# Reading a Minibinder Interface, Edit by Edit

The surface in question is a strand-rich face of a bacterial carbohydrate-binding protein, bordered by loops. It mixes exposed aromatic rings, charged side chains of both signs and a polar rim. A 63-residue minibinder covers it, mostly with strands of its own. Every structure and every binding outcome described here is computed from structure prediction; none has been measured.

Target sequence: MRKRLITPSPQDTGARNQDSLDLDRVASVEVTSEEKEYPVESALLSRGKGWRAASPGTQTIRLLFDQPQRLRRISLAFEENEIKRTQEFVLRWSSDDGRSFREIVRQQWNFSPPDTASEVEVYQVEIPNVTILELVVVPDISRGATRASLRSLCLS

Starting binder sequence: MEFRFRFREADLAAFSDIELIEADPDEAVYRVRKRGELYRLTIYLETPNRRWMYKLLEIDADQ

In the starting model, three regions of the target matter most. At one end, the binder's E58 and E37 form salt bridges with the target's R102, while the binder's K34 pairs with the target's E103. In the middle, the binder's Y54 and K55 lie along the target's R106, Q107 and Q108. At the far end, the binder's Y44, E46, N49, R51 and M53 gather around the target's W109, N110 and S112.

Each variant below is compared with the running best, which at first is the starting design.

## F5H and K34N

Q: What would you expect if F5H and K34N were applied together to the binder and tested against the target?

A: Expect roughly unchanged predicted binding, so the running best stays as it is. Binder F5 sits against target Q108, and H5 loses that contact. Binder K34 has a salt bridge with target E103 but also lies near the like-charged R106; N34 keeps only a faint touch on E103. Losing an attraction and a repulsion together may roughly cancel, though the pair can't show each edit's share.

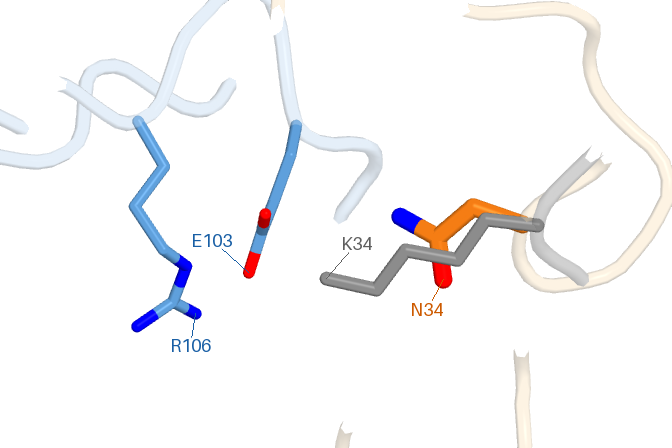
K34N on the binder, with the old side chain in gray, the new one in orange and target residues E103 and R106 in blue. Each close-up shows one of several predicted models, with close polar atoms joined by dashes; the text goes by what most predictions agree on, which may be fewer bonds.

## N49S

Q: Any binding benefit from N49S?

A: None. It's a serious liability, with predicted binding far weaker, and the edit is dropped. Binder N49 sits in a loop and hydrogen-bonds to target S112. With S49 the model no longer settles on a trustworthy placement, so there are no new contacts to interpret. Serine's shorter side chain may simply reach less well, but that is a guess.

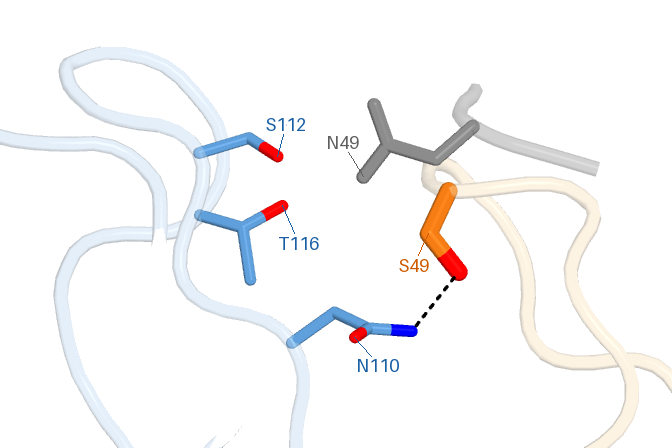
N49S on the binder, beside target residues N110, S112 and T116.

## E46Q and N49S

Q: Could I trouble you to assess whether E46Q combined with N49S turns this binder into a better or a worse binder?

A: A better binder, by prediction, and both edits are carried forward. E46 hydrogen-bonds to the target's N110 and T116. Q46 gives up T116, but hydrogen-bonds to the backbone of N110 and also rests against W109. S49 now hydrogen-bonds to N110 instead of S112. Since N49S fares badly alone, E46Q probably matters here: glutamine stays polar without a negative charge, which may suit this polar and aromatic corner. E46Q has not been tested by itself, however.

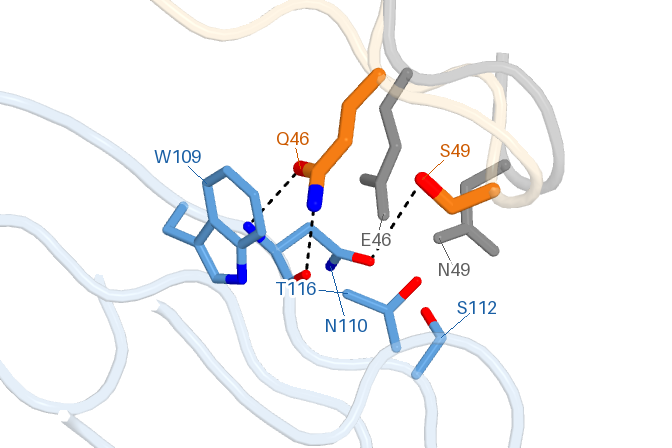
E46Q and N49S on the binder, beside target residues W109, N110, S112 and T116.

## Y54F

Q: What would you expect if Y54F were applied to the new running best?

A: Expect weaker binding, as modelled; the running best keeps Y54. This strand residue touches the target's E88, R106 and Q108, and hydrogen-bonds to E88. F54 holds on to R106, Q108 and the backbone pairing with Q108, but loses E88. The likely cost is the hydroxyl, the only thing tyrosine has that phenylalanine lacks.

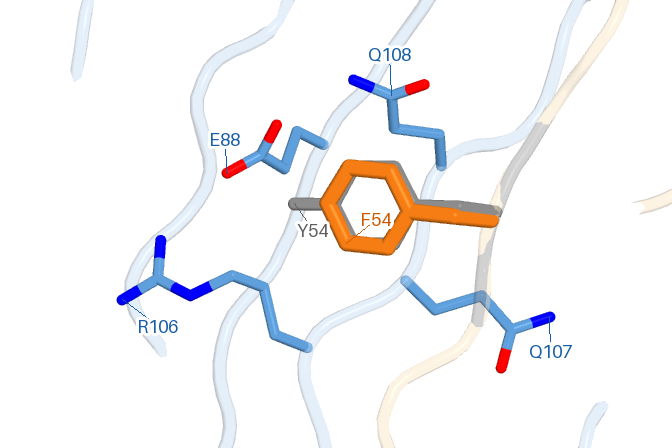
Y54F on the binder, beside target residues E88, R106, Q107 and Q108.

## Y39F

Q: Any binding benefit from Y39F?

A: No predicted benefit, no harm, and the edit is not carried forward. In the running best, binder Y39 makes only marginal contact with target E103. F39 sits more firmly against E103, while the neighboring binder residue E37 loses its packing against target R102. The hydroxyl seems to earn little at this position.

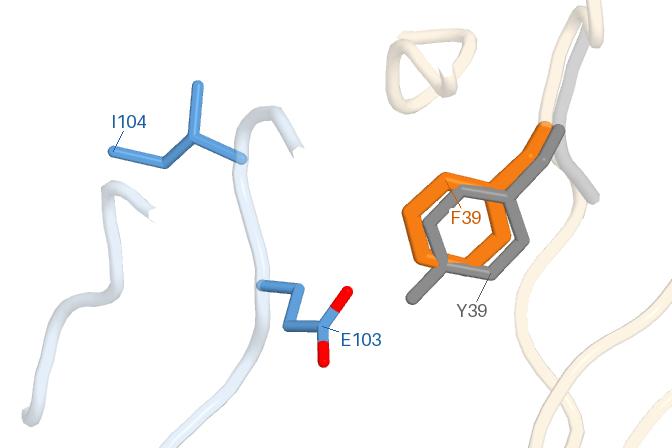
Y39F on the binder, beside target residues E103 and I104.

## Y44S and L56K

Q: Could I trouble you to assess whether Y44S with L56K makes a better or a worse binder?

A: A far worse binder, according to the prediction, so neither edit is kept. Y44 hydrogen-bonds to the backbone of target Q108, and L56 pairs backbone to backbone with target R106. The variant's placement is too uncertain to read contacts from. Y44S removes an aromatic ring and L56K puts a positive charge beside R106; either could hurt, and the pair doesn't separate them.

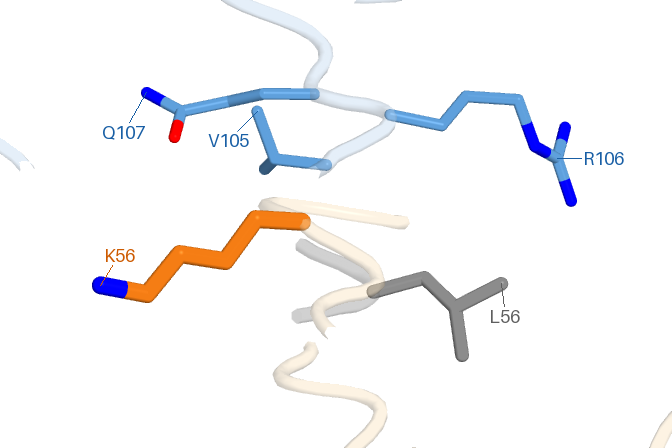
L56K on the binder, beside target residues V105, R106 and Q107.

## Y44W

Q: What would you expect if Y44W were applied to the binder?

A: Expect stronger binding, by prediction; W44 joins the running best. Y44's hydrogen bond to the backbone of target Q108 disappears, and W44 settles against target W109 instead. Nearby, binder Y54 gains contact with Q107 and K55 with V105. A large aromatic side chain meeting another aromatic is a plausible reason for the gain.

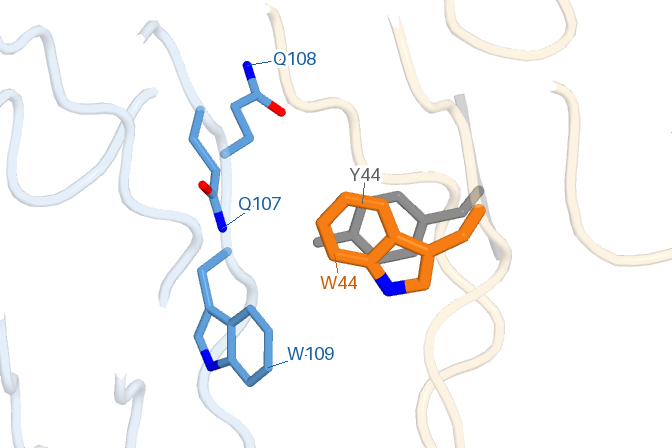
Y44W on the binder, beside target residues Q107, Q108 and W109.

## R51L and E58L

Q: Any binding benefit from R51L and E58L together?

A: None. The pair is a predicted liability and is set aside. L51 still touches target N110 but loses R51's hydrogen bonds to T86 and N110. L58 gains contact with target W93 and keeps I104, yet gives up E58's salt bridge with R102. Both edits trade polar contacts for greasy ones, a likely problem on a charged surface, but their shares are unknown.

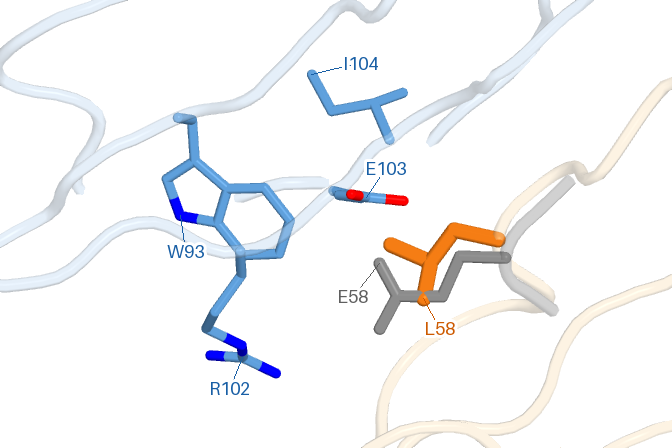
E58L on the binder, beside target residues W93, R102, E103 and I104.

## Y39F and A61I

Q: Could I trouble you to judge whether Y39F plus A61I gives a better or a worse binder?

A: A worse binder, as predicted, and the running best is unchanged. F39 again rests against target E103, while neither A61 nor I61 holds a steady contact with the target. Elsewhere, binder F5 loses Q108, E37 loses its packing on R102, and R51 loses its hydrogen bond to N110. Y39F was neutral alone on an earlier running best, which casts some suspicion on A61I without proving it.

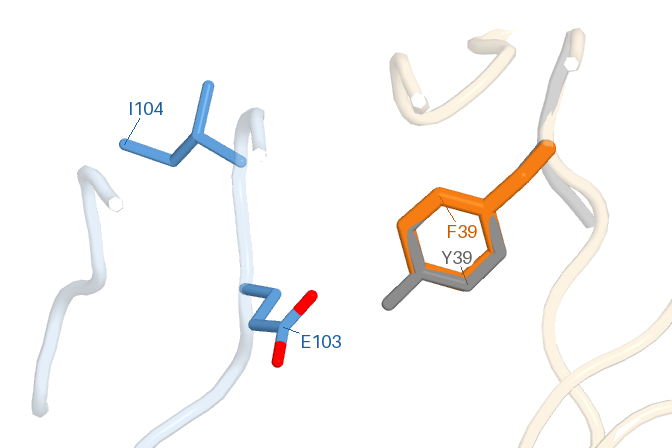
Y39F on the binder, beside target residues E103 and I104.

## W44Y and S49D

Q: What would you expect if W44Y and S49D were applied together?

A: Expect weaker binding, on the model's evidence; W44 and S49 stay. Y44 returns to the backbone of target Q108 and leaves W109. D49 gains a salt bridge with target K84 and hydrogen bonds to N110 and S112, but these don't rescue the variant. Losing the tryptophan probably contributes, in line with the earlier gain from Y44W; the effect of S49D alone stays open.

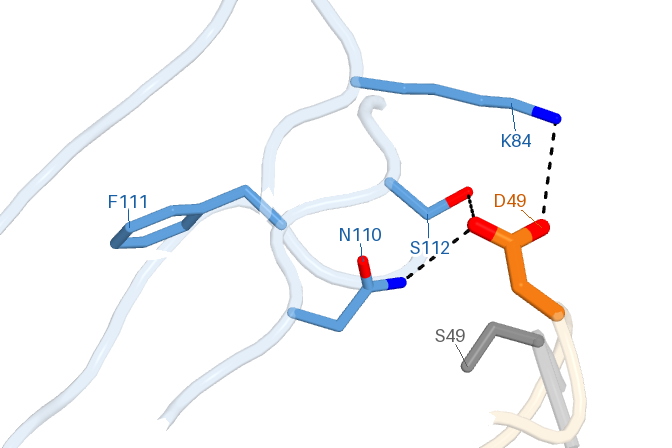
S49D on the binder, beside target residues K84, N110, F111 and S112.

## R35E and E58L

Q: Any binding benefit from R35E with E58L?

A: None; predicted binding is weaker, and neither edit is adopted. Position 35 has no steady contact with the target before or after. L58 reaches target W93, I104 and I127, but the salt bridge from E58 to R102 is gone again. That lost charge pairing is a reasonable suspect, although R35E also reverses a charge.

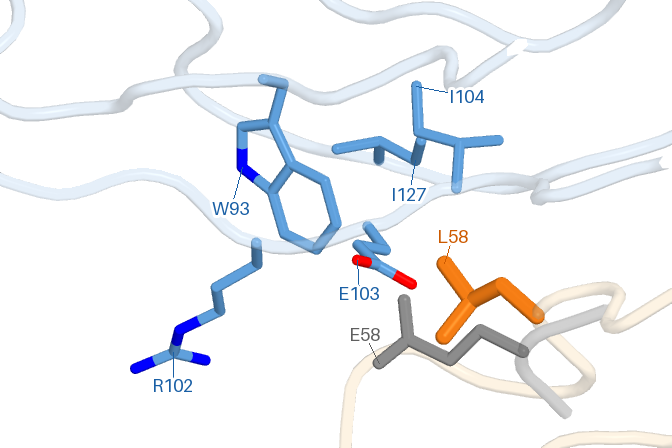
E58L on the binder, beside target residues W93, R102, E103, I104 and I127.

## F7I and E37D

Q: Could I trouble you to say whether F7I and E37D make this a better or a worse binder?

A: A far worse binder, by prediction, so the running best stands. D37 keeps the salt bridge with target R102 but, being shorter, loses E37's packing against it. Position 7 doesn't steadily touch the target in either version. These modest contact changes don't explain so large a drop, and the pair leaves the blame unassigned.

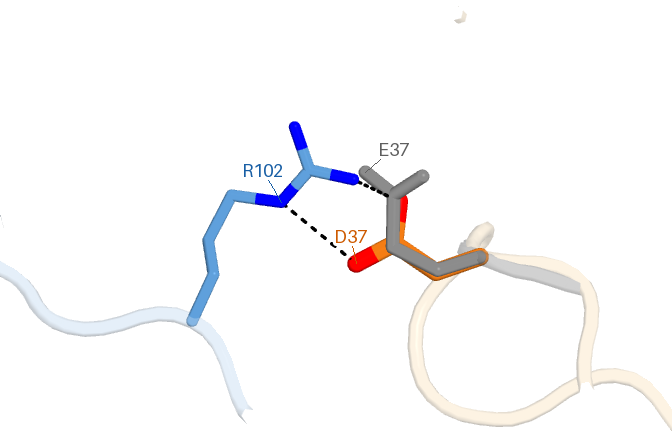
E37D on the binder, beside target residue R102.

## F5E and E58L

Q: What would you expect if F5E and E58L were applied to the binder?

A: Expect weaker binding, the prediction says, with no change to the running best. E5 loses the contact F5 makes with target Q108. L58 once more gains W93 and I127 while losing the salt bridge with R102. Two established contacts vanish together, so the result can't be pinned on either edit.

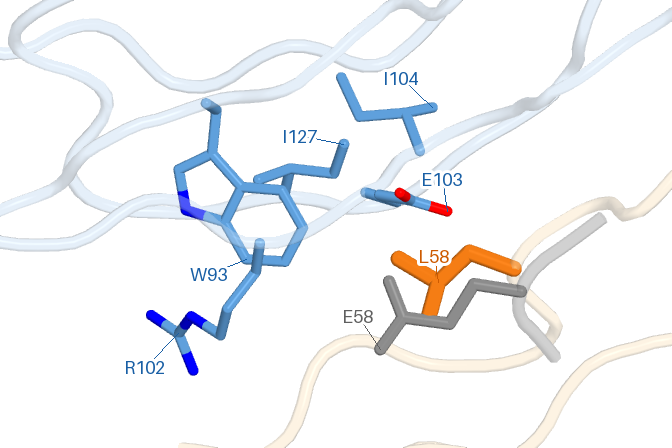
E58L on the binder, beside target residues W93, R102, E103, I104 and I127.

## K55R

Q: Any binding benefit from K55R?

A: None. It's a predicted liability, and K55 remains. Lysine here lies against target V105 and Q107. R55 adds a hydrogen bond to Q107 but drops V105. Since the positive charge is unchanged, size and shape are the likelier issue: arginine's bulkier end may fit less well.

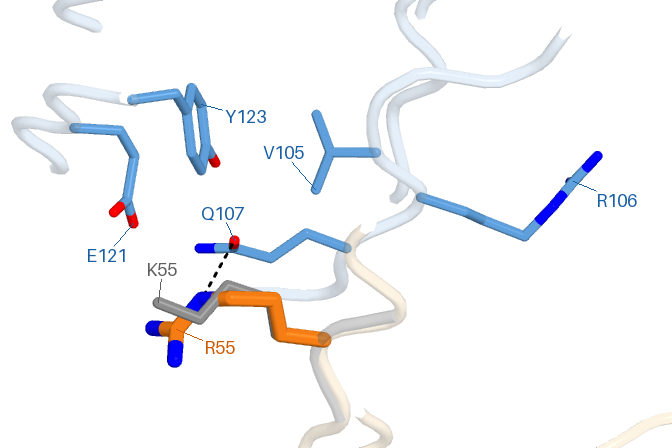
K55R on the binder, beside target residues V105, R106, Q107, E121 and Y123.

## E58L

Q: Could I trouble you to assess E58L by itself: a better or a worse binder?

A: A worse binder, as computed, so E58 stays. This variant isolates the edit. L58 gains contact with target W93, keeps I104 and keeps its backbone pairing there, yet the salt bridge with R102 is lost. The probable lesson is that extra greasy contact doesn't repay a missing negative charge opposite an arginine.

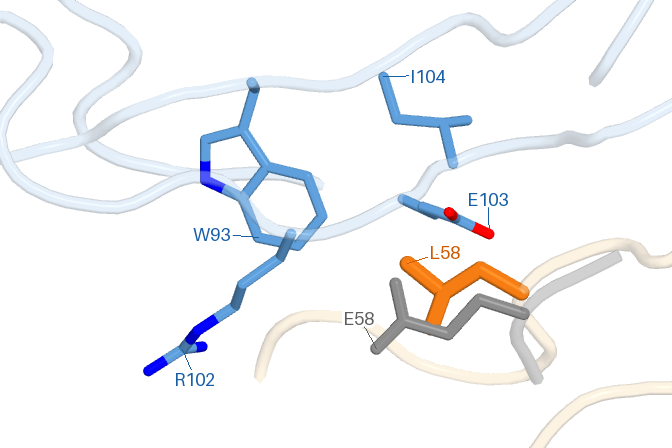
E58L on the binder, beside target residues W93, R102, E103 and I104.

## E2S and A61I

Q: What would you expect if E2S and A61I were applied together?

A: Expect far weaker binding, by prediction; neither edit is kept. Position 2 has no steady target contact either way. I61 actually gains contacts, touching target I104 and I127 and pairing through its backbone with E126. Binder F5, E37 and R51 each lose a contact elsewhere, but the contacts alone don't account for so large a loss.

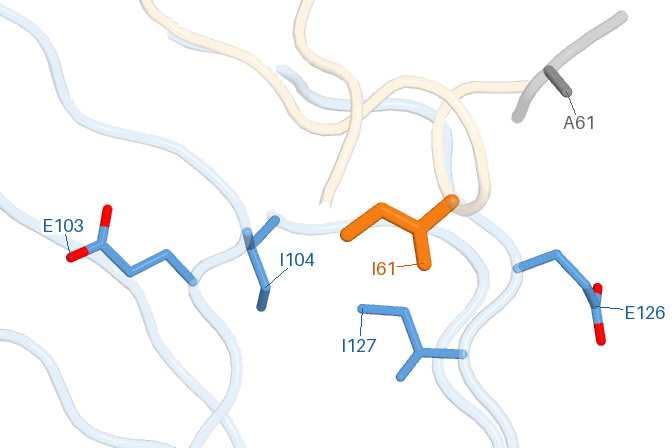
A61I, with the old binder laid onto the new pose, beside target residues E103, I104, E126 and I127.

## The design that comes out best

The overall best is the starting binder with E46Q, N49S and Y44W. It is predicted to bind far better than the start, though whether it binds in reality is unknown.

Final binder sequence: MEFRFRFREADLAAFSDIELIEADPDEAVYRVRKRGELYRLTIWLQTPSRRWMYKLLEIDADQ

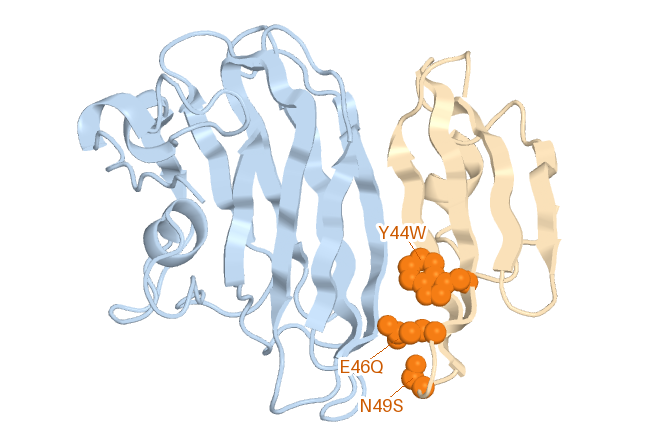
The whole final complex, with the target in pale blue, the binder in pale orange and the side chains that differ from the start as orange spheres.

## What this target wants from a binder

Opposite the target's R102, the predictions favor a negative charge: keep glutamate at binder position 58, because leucine is weaker alone and in every pair tried. Glutamate at 37 also meets R102, and aspartate there appears only in a failing pair, so caution is wise.

Along the middle strand, the predictions favor tyrosine at 54, whose hydroxyl reaches E88, and lysine at 55, lying against V105 and Q107. Position 39 is more forgiving, since tyrosine and phenylalanine look equivalent when swapped alone.

Near W109 and N110, they favor tryptophan at 44 and, in combination, glutamine at 46 with serine at 49. Serine at 49 isn't a safe edit without its partner.

Avoid trading charged or polar contacts for greasy ones just to touch more surface. Be wary, too, of isoleucine at 61, which appears only in weaker pairs. The roles of F5, K34 and R51 are less settled, because they change only alongside other edits.